# Mutating a minibinder against a bacterial DUF488 protein

Our starting design is a 63-residue minibinder that rests three helices and a loop against a bacterial DUF488 domain-containing protein.

Starting binder: SDEEFVRLVMRAPDGVEIYHEAMDELSREKGDPDLDEDSVSDADYERLMRLFMRHYRERLARR

Target: MIKAKRIYDEPEKKDGFRILVDRLWPRGLSKDRAQLDLWLREAAPSDALRKWFGHDPARWDEFKRRYFKELEDKTEAVESIVTKASQGSVTLLYGAKDVYYNNAVALRGFVEQRAENQYMEERGESHDAHRTFNDRAQTHRAHGRRVERRDARHTKKG

Predicted complex (target, then binder):
Amino acid sequence: MIKAKRIYDEPEKKDGFRILVDRLWPRGLSKDRAQLDLWLREAAPSDALRKWFGHDPARWDEFKRRYFKELEDKTEAVESIVTKASQGSVTLLYGAKDVYYNNAVALRGFVEQRAENQYMEERGESHDAHRTFNDRAQTHRAHGRRVERRDARHTKKG
Amino acid sequence: SDEEFVRLVMRAPDGVEIYHEAMDELSREKGDPDLDEDSVSDADYERLMRLFMRHYRERLARR
């Protein structure tokens, strides 16, 4: 399970492995209060992207597209999160006041899709790859749009 | 380096306290008490790391 949480909120045992995904350490927060397991600065969006975004809801979809592009070049950082999430709960921590439109929320979505793709590959590979030749247009949409949307073939058919 | 900076903040004695000293100094130098994740530039961040290392070395010398 992966969740996103403000680092200023009280740490909880159920948070599991606690990862800060901002470039800066939060102002006024001691090490003891943060209870941070990993500071993964390399997962943070670039300077230019952050300044352009400014937490503007109108820019949220485009921010996610650009940030996901950056994350494709940060395989080690992303895999660190996926691996920890396979071992237990992971909480992505951020300092921003905007709890909806921030880098940690976007990163959670990216990592969840990556983990879902991994799970589906394991099931598909063990069942023989009937789907390797699958029709591109017949995907069912009963699952939530954002998650189900990430069938591997879509990224290439663009 | 960035990796050494992160390791020292996380693992060195008083690492987070030293970070806050460096961040306070950077904020004073820029005249910007509200410097934060959304406003920090790459150049600001590089300066922060250098200030951190200076404060860290100063603390080692006093011990």

The binder's first two helices cover target Trp25 and Trp39, while its loop and third helix reach target Arg23, Leu24 and Arg50. Every structure and outcome here is computed, not measured.

## Met23Gln

Binder Met23, in helix 2, lies against target Arg27. After Met23Gln, is the binder predicted to attach better?

No, less well. Glutamine keeps that contact, but binder His20 loses its hydrogen bond to target Leu29's backbone, which may be the cost.

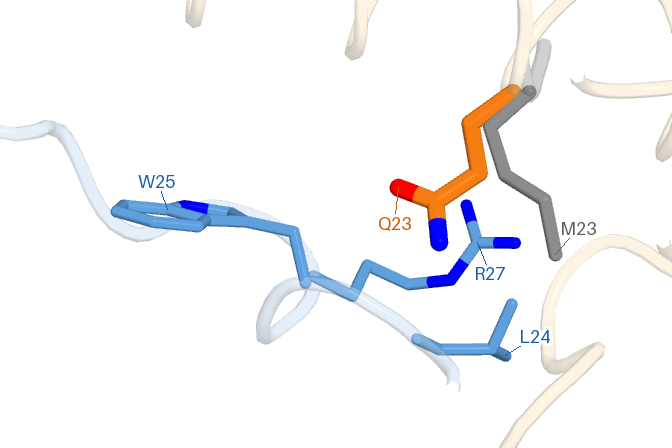
Met23Gln, with the old side chain gray, the new orange, and target Leu24, Trp25 and Arg27 blue. Throughout, dashed lines are the polar contacts of just the one model drawn; only those that persist from model to model count as bonds in the text.

## Met23Gln, Glu37Asp and Tyr45Glu

Binder Met23 touches target Arg27; loop residue Glu37 meets target Asp22, Arg23, Leu24 and Arg50; Tyr45, in helix 3, contacts target Leu24 and Arg41. Would mutating all three raise or lower predicted binding?

Raise it, giving a new running best. Gln23 and Asp37 keep their predecessors' contacts, while Glu45 forms salt bridges with target Arg23, Arg41 and Arg50. Charge pairing plausibly helps, though this variant cannot apportion credit.

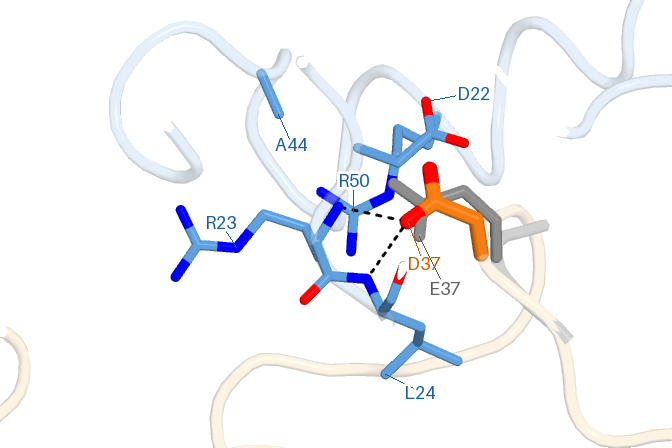
Glu37Asp beside target Asp22, Arg23, Leu24 and Arg50.

## Leu35Phe, Asp37Leu and Ser39Asn

In the binder's loop, Leu35 makes a backbone hydrogen bond to target Arg27, Asp37 bonds to the backbone of target Arg23 and Leu24, and Ser39 grazes target Lys51. How do these mutations affect predicted binding strength?

It falls sharply. Phe35 keeps its bond and Asn39 finds no lasting partner. Leu37 cannot hydrogen-bond through its side chain, a likely contributor.

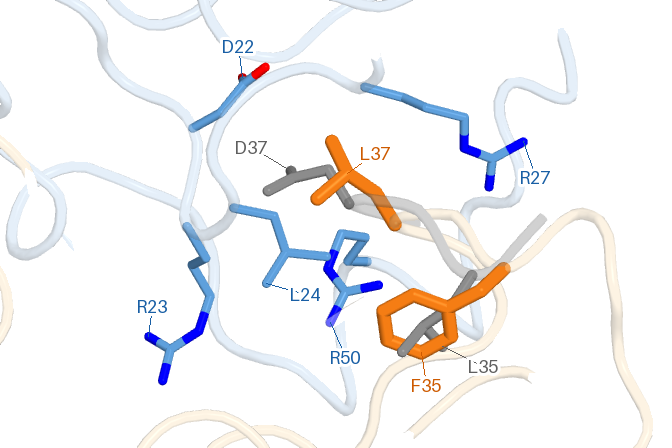
Asp37Leu and Leu35Phe with target Arg23, Leu24, Arg27 and Arg50.

## Asp36Ile

Binder loop residue Asp36 only brushes target Leu24. Is Asp36Ile predicted to be the better binder?

No, worse. Isoleucine adds no real contact, and binder Ser27 loses its hydrogen bond to target Arg27. Perhaps aspartate helps shape the loop.

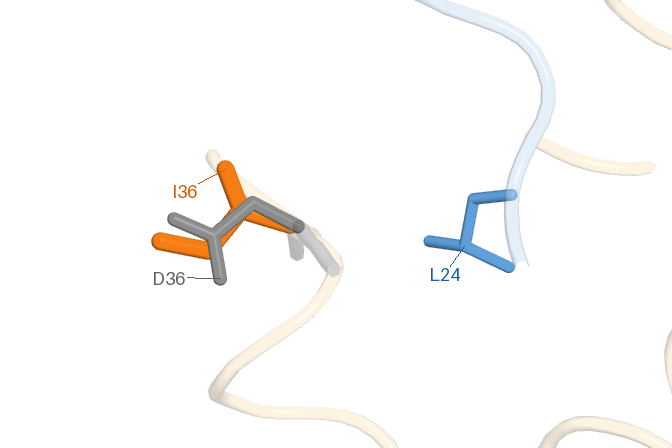
Asp36Ile near target Leu24.

## Val9Arg

Binder Val9, in helix 1, sits against target Trp39. Is Val9Arg a neutral change?

No, it is predicted to be very detrimental. The binder cannot be placed reliably, so we can only suspect that a long, charged side chain suits this aromatic patch poorly.

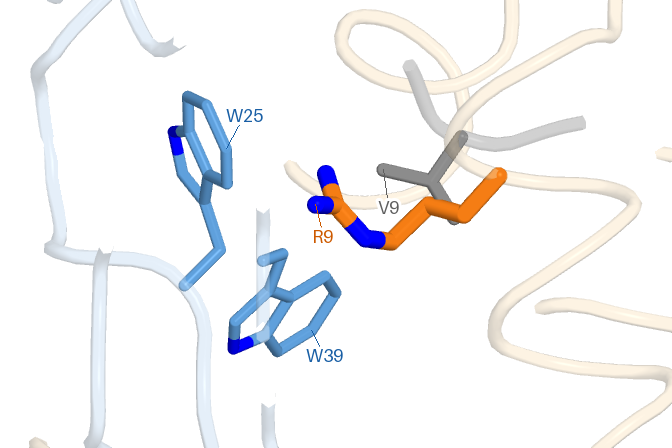
Val9Arg with target Trp25 and Trp39.

## Val16Trp, Tyr19Ile and Asp38Trp

In binder helix 2, Val16 touches target Trp25 and Lys31, and Tyr19 both target tryptophans; loop residue Asp38 hydrogen-bonds to target His55. Does this variant attach better in the prediction?

No, about as before, so the running best stands. Trp38 spreads across target Phe53, His55, Phe63 and their neighbours, but Trp16 leaves target Trp25 and Ile19 leaves target Trp39. Gains and losses may cancel.

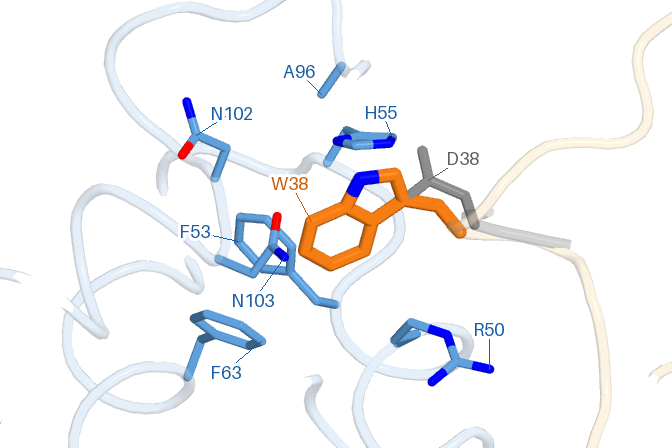
Asp38Trp among target Arg50, Phe53, His55 and Phe63.

## Met10Glu

Binder Met10, in helix 1, nestles against target Leu36 and Trp39. Would Met10Glu be expected to raise or lower binding?

Lower it. The backbone hydrogen bond to target Lys31 survives, but both hydrophobic contacts vanish, suggesting that this spot needs a nonpolar side chain.

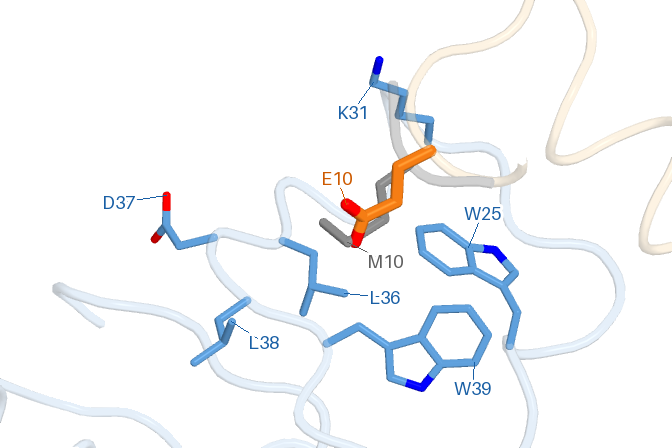
Met10Glu beside target Lys31, Leu36 and Trp39.

## His20Gln

Binder His20, in helix 2, touches target Trp25 and hydrogen-bonds to target Pro26's backbone. What does His20Gln do to computed binding strength?

It is essentially unaffected, and histidine stays. Glutamine bonds to target Leu29's backbone instead, apparently a fair exchange.

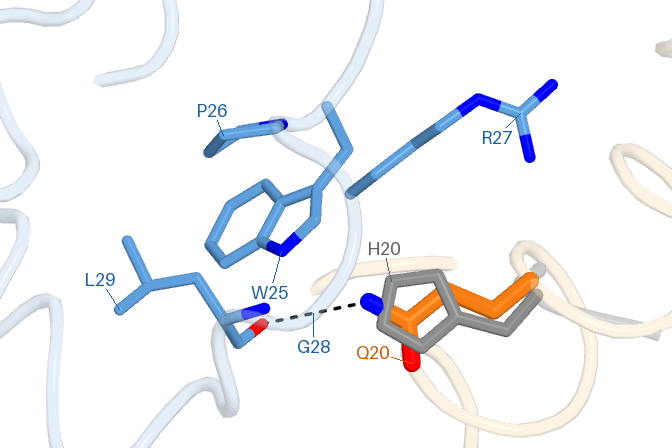
His20Gln along target Trp25 through Leu29.

## Asp2Ile

Binder Asp2, in helix 1, forms a salt bridge with target Arg41, close to target Glu42. Is Asp2Ile predicted to bind better?

No, far worse. Isoleucine hardly reaches the arginine. Losing the bridge probably outweighs any relief from the neighbouring negative charge.

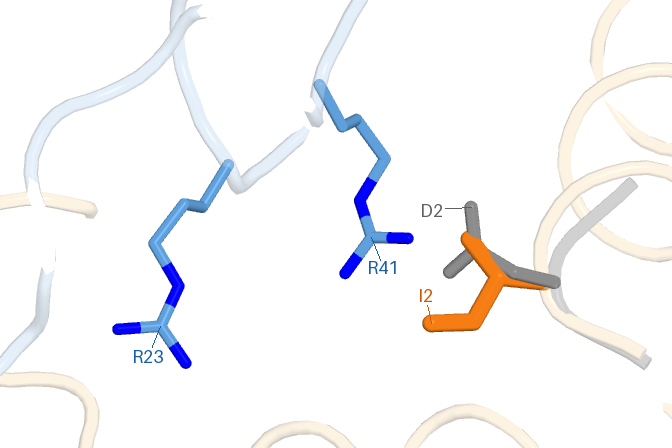
Asp2Ile near target Arg23 and Arg41.

## Glu45Tyr

Binder Glu45 pairs with target Arg23, Arg41 and Arg50. Is restoring tyrosine neutral?

No, it is strongly detrimental to predicted binding. Tyrosine regains contact with target Leu24 and a hydrogen bond to Arg41, but cannot form salt bridges. This isolates position 45 and suggests that its negative charge matters.

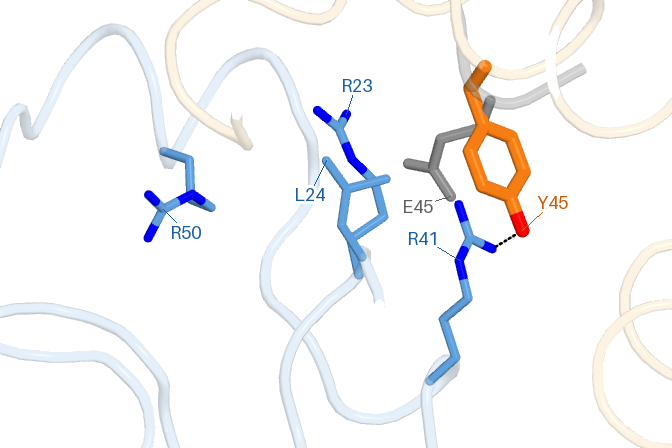
Glu45Tyr among target Arg23, Leu24, Arg41 and Arg50.

## Arg11Tyr

Binder Arg11, in helix 1, skims target Lys31. After Arg11Tyr, does the modelled binder attach better?

No, about as before, and arginine stays. Tyrosine merely grazes the target's Lys31 and Asp37, as befits a seemingly peripheral position.

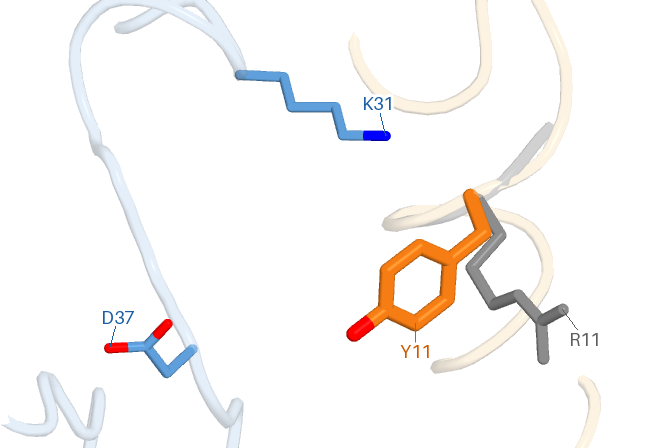
Arg11Tyr near target Lys31 and Asp37.

## Asp2Ser

Return to binder Asp2 and its salt bridge with target Arg41. Would serine be expected to raise or lower binding?

Lower it. Serine hydrogen-bonds to that arginine, while binder Glu45 loses its bridge to target Arg50. The penalty is milder than isoleucine's, suggesting that polarity partly substitutes for charge.

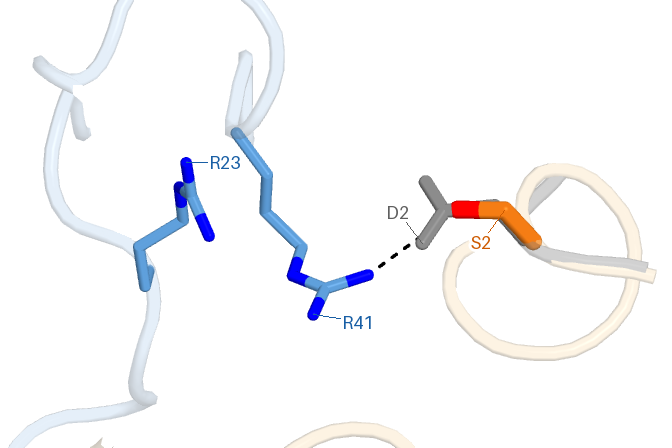
Asp2Ser near target Arg23 and Arg41.

## Val40Gln

Binder loop residue Val40 rests on target Leu24, its backbone bonded to target Arg50. How does Val40Gln affect predicted binding strength?

It drops steeply. Glutamine holds no stable contact, and binder Asp37 loses its bonds to target Arg23 and Leu24. The compact valine probably anchors the loop.

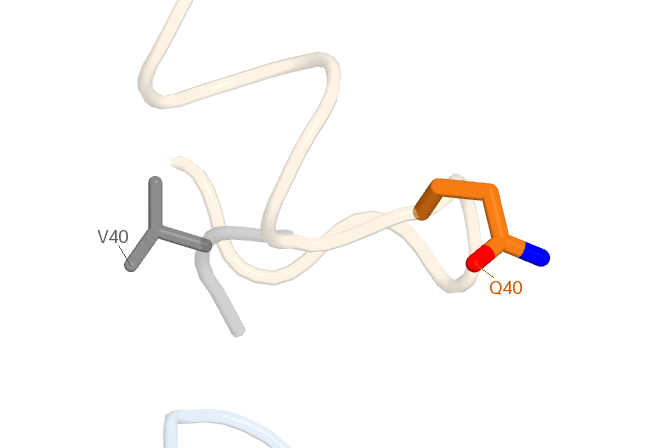
Val40Gln, with the old binder laid onto the new pose.

## Asp2Trp, Leu35Asp and Glu45Tyr

Binder Asp2 and Glu45 pair with target arginines, and Leu35's backbone bonds to target Arg27. Is this triple variant predicted to be better?

No, far worse, with no dependable placement from which to read contacts. Removing two acids that each mattered alone is a plausible cause; the share of Leu35Asp is unknown.

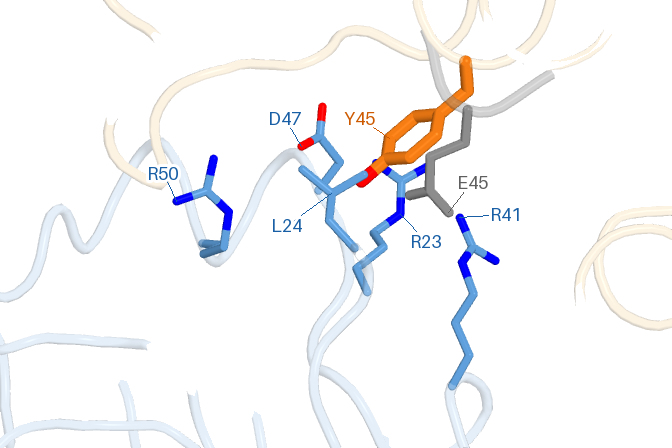
Glu45Tyr with target Arg23, Arg41, Asp47 and Arg50.

## Phe5Gln, Leu35Ser and Asp42Ile

Binder Phe5, in helix 1, leans on target Arg41; Leu35 bonds to target Arg27; Asp42, in helix 3, meets target Asp47. Is changing all three neutral?

No, the predicted damage is large, and the binder shifts. Gln5 hydrogen-bonds to target Arg41, Ser35 disengages, and Ile42 only brushes target Arg50 and Lys51. Lost backbone bonds may contribute, but no single mutation can be blamed.

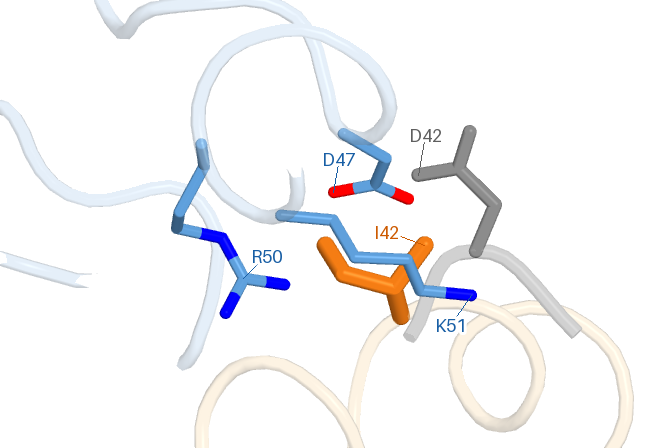
Asp42Ile near target Asp47, Arg50 and Lys51, with the old binder laid onto the new pose.

## Tyr19Met

Binder Tyr19 lies against target Trp25 and Trp39 and hydrogen-bonds to the former's backbone. After Tyr19Met, is the binder predicted to attach better?

Yes, and this becomes the running best. Methionine touches both tryptophans only lightly, so its own contacts do not explain the gain. It may let neighbours settle: binder Gln23 moves onto target Leu24, and binder His20 bonds to target Leu29's backbone.

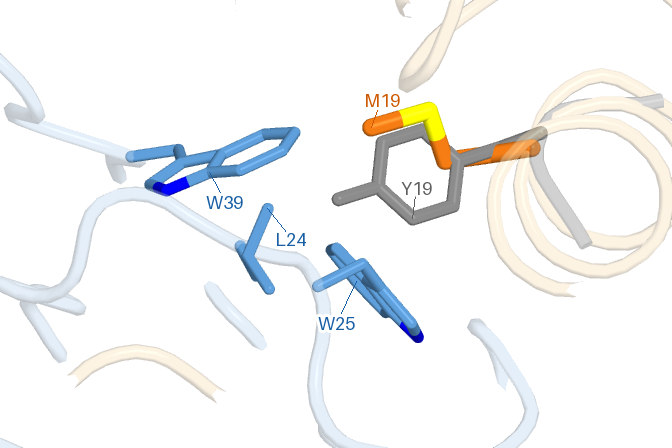
Tyr19Met beside target Leu24, Trp25 and Trp39.

## Phe5Val

Binder Phe5 still rests against target Arg41. Would Phe5Val be expected to raise or lower binding?

Raise it, and the mutation joins the running best. Valine makes no consistent contact, but binder Val9, Met10 and Met19 gain packing against target Trp25, Leu38 and Trp39, respectively. Removing bulk may let the helices seat more closely.

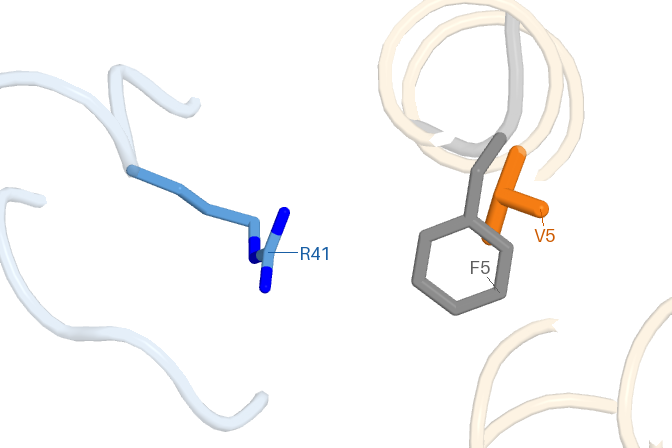
Phe5Val near target Arg41.

## Val16Ser, Leu35Val and Leu48Phe

Binder Val16 contacts target Trp25, Ser30 and Lys31; Leu35 bonds to target Arg27; Leu48, in helix 3, grazes target Leu24. What do these mutations do to computed binding strength?

It decreases greatly, and no trustworthy pose emerges. Lost hydrophobic packing or a disturbed fold could be responsible, but we cannot separate the three.

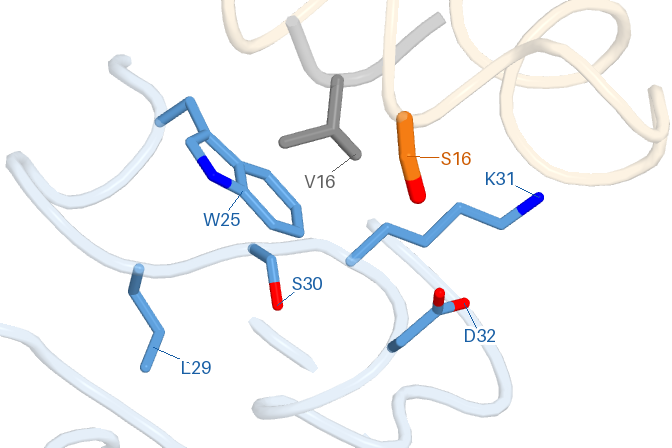
Val16Ser with target Trp25, Ser30 and Lys31.

## What this target wants

The best design carries Phe5Val, Tyr19Met, Met23Gln, Glu37Asp and Tyr45Glu, and is predicted to bind far better than the start.

Final binder: SDEEVVRLVMRAPDGVEIMHEAQDELSREKGDPDLDDDSVSDADEERLMRLFMRHYRERLARR

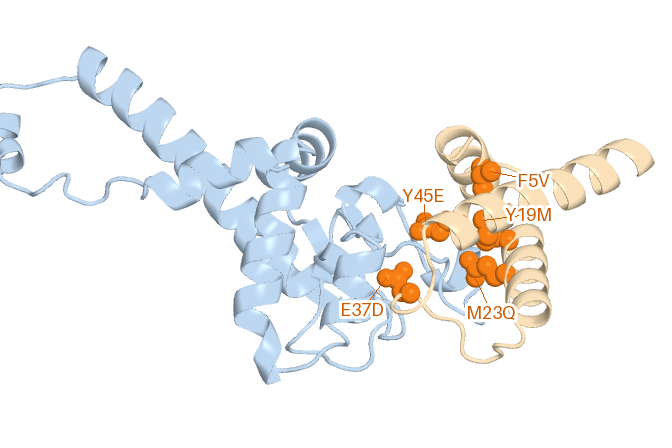
The final complex, with the target pale blue, the binder pale orange and the mutated side chains as orange spheres.

The predictions favor acids at binder positions 2 and 45, facing the target's arginines, and nonpolar side chains at 6, 9, 10 and 16, around target Trp25 and Trp39. Nearby, they prefer valine at binder position 5 and methionine at 19 to the original aromatic rings.

In the binder's loop, they favor keeping Asp36, a hydrogen-bonding acid at 37 and a compact valine at 40 against target Leu24. Binder positions 11 and 20 each tolerate the one substitute tried. Gln23 is unfavorable alone and is carried forward only in company, so its value remains uncertain.

What should we avoid? The predictions argue against removing the acids that pair with arginines, putting charge on the tryptophan patch, and disturbing the loop's anchors.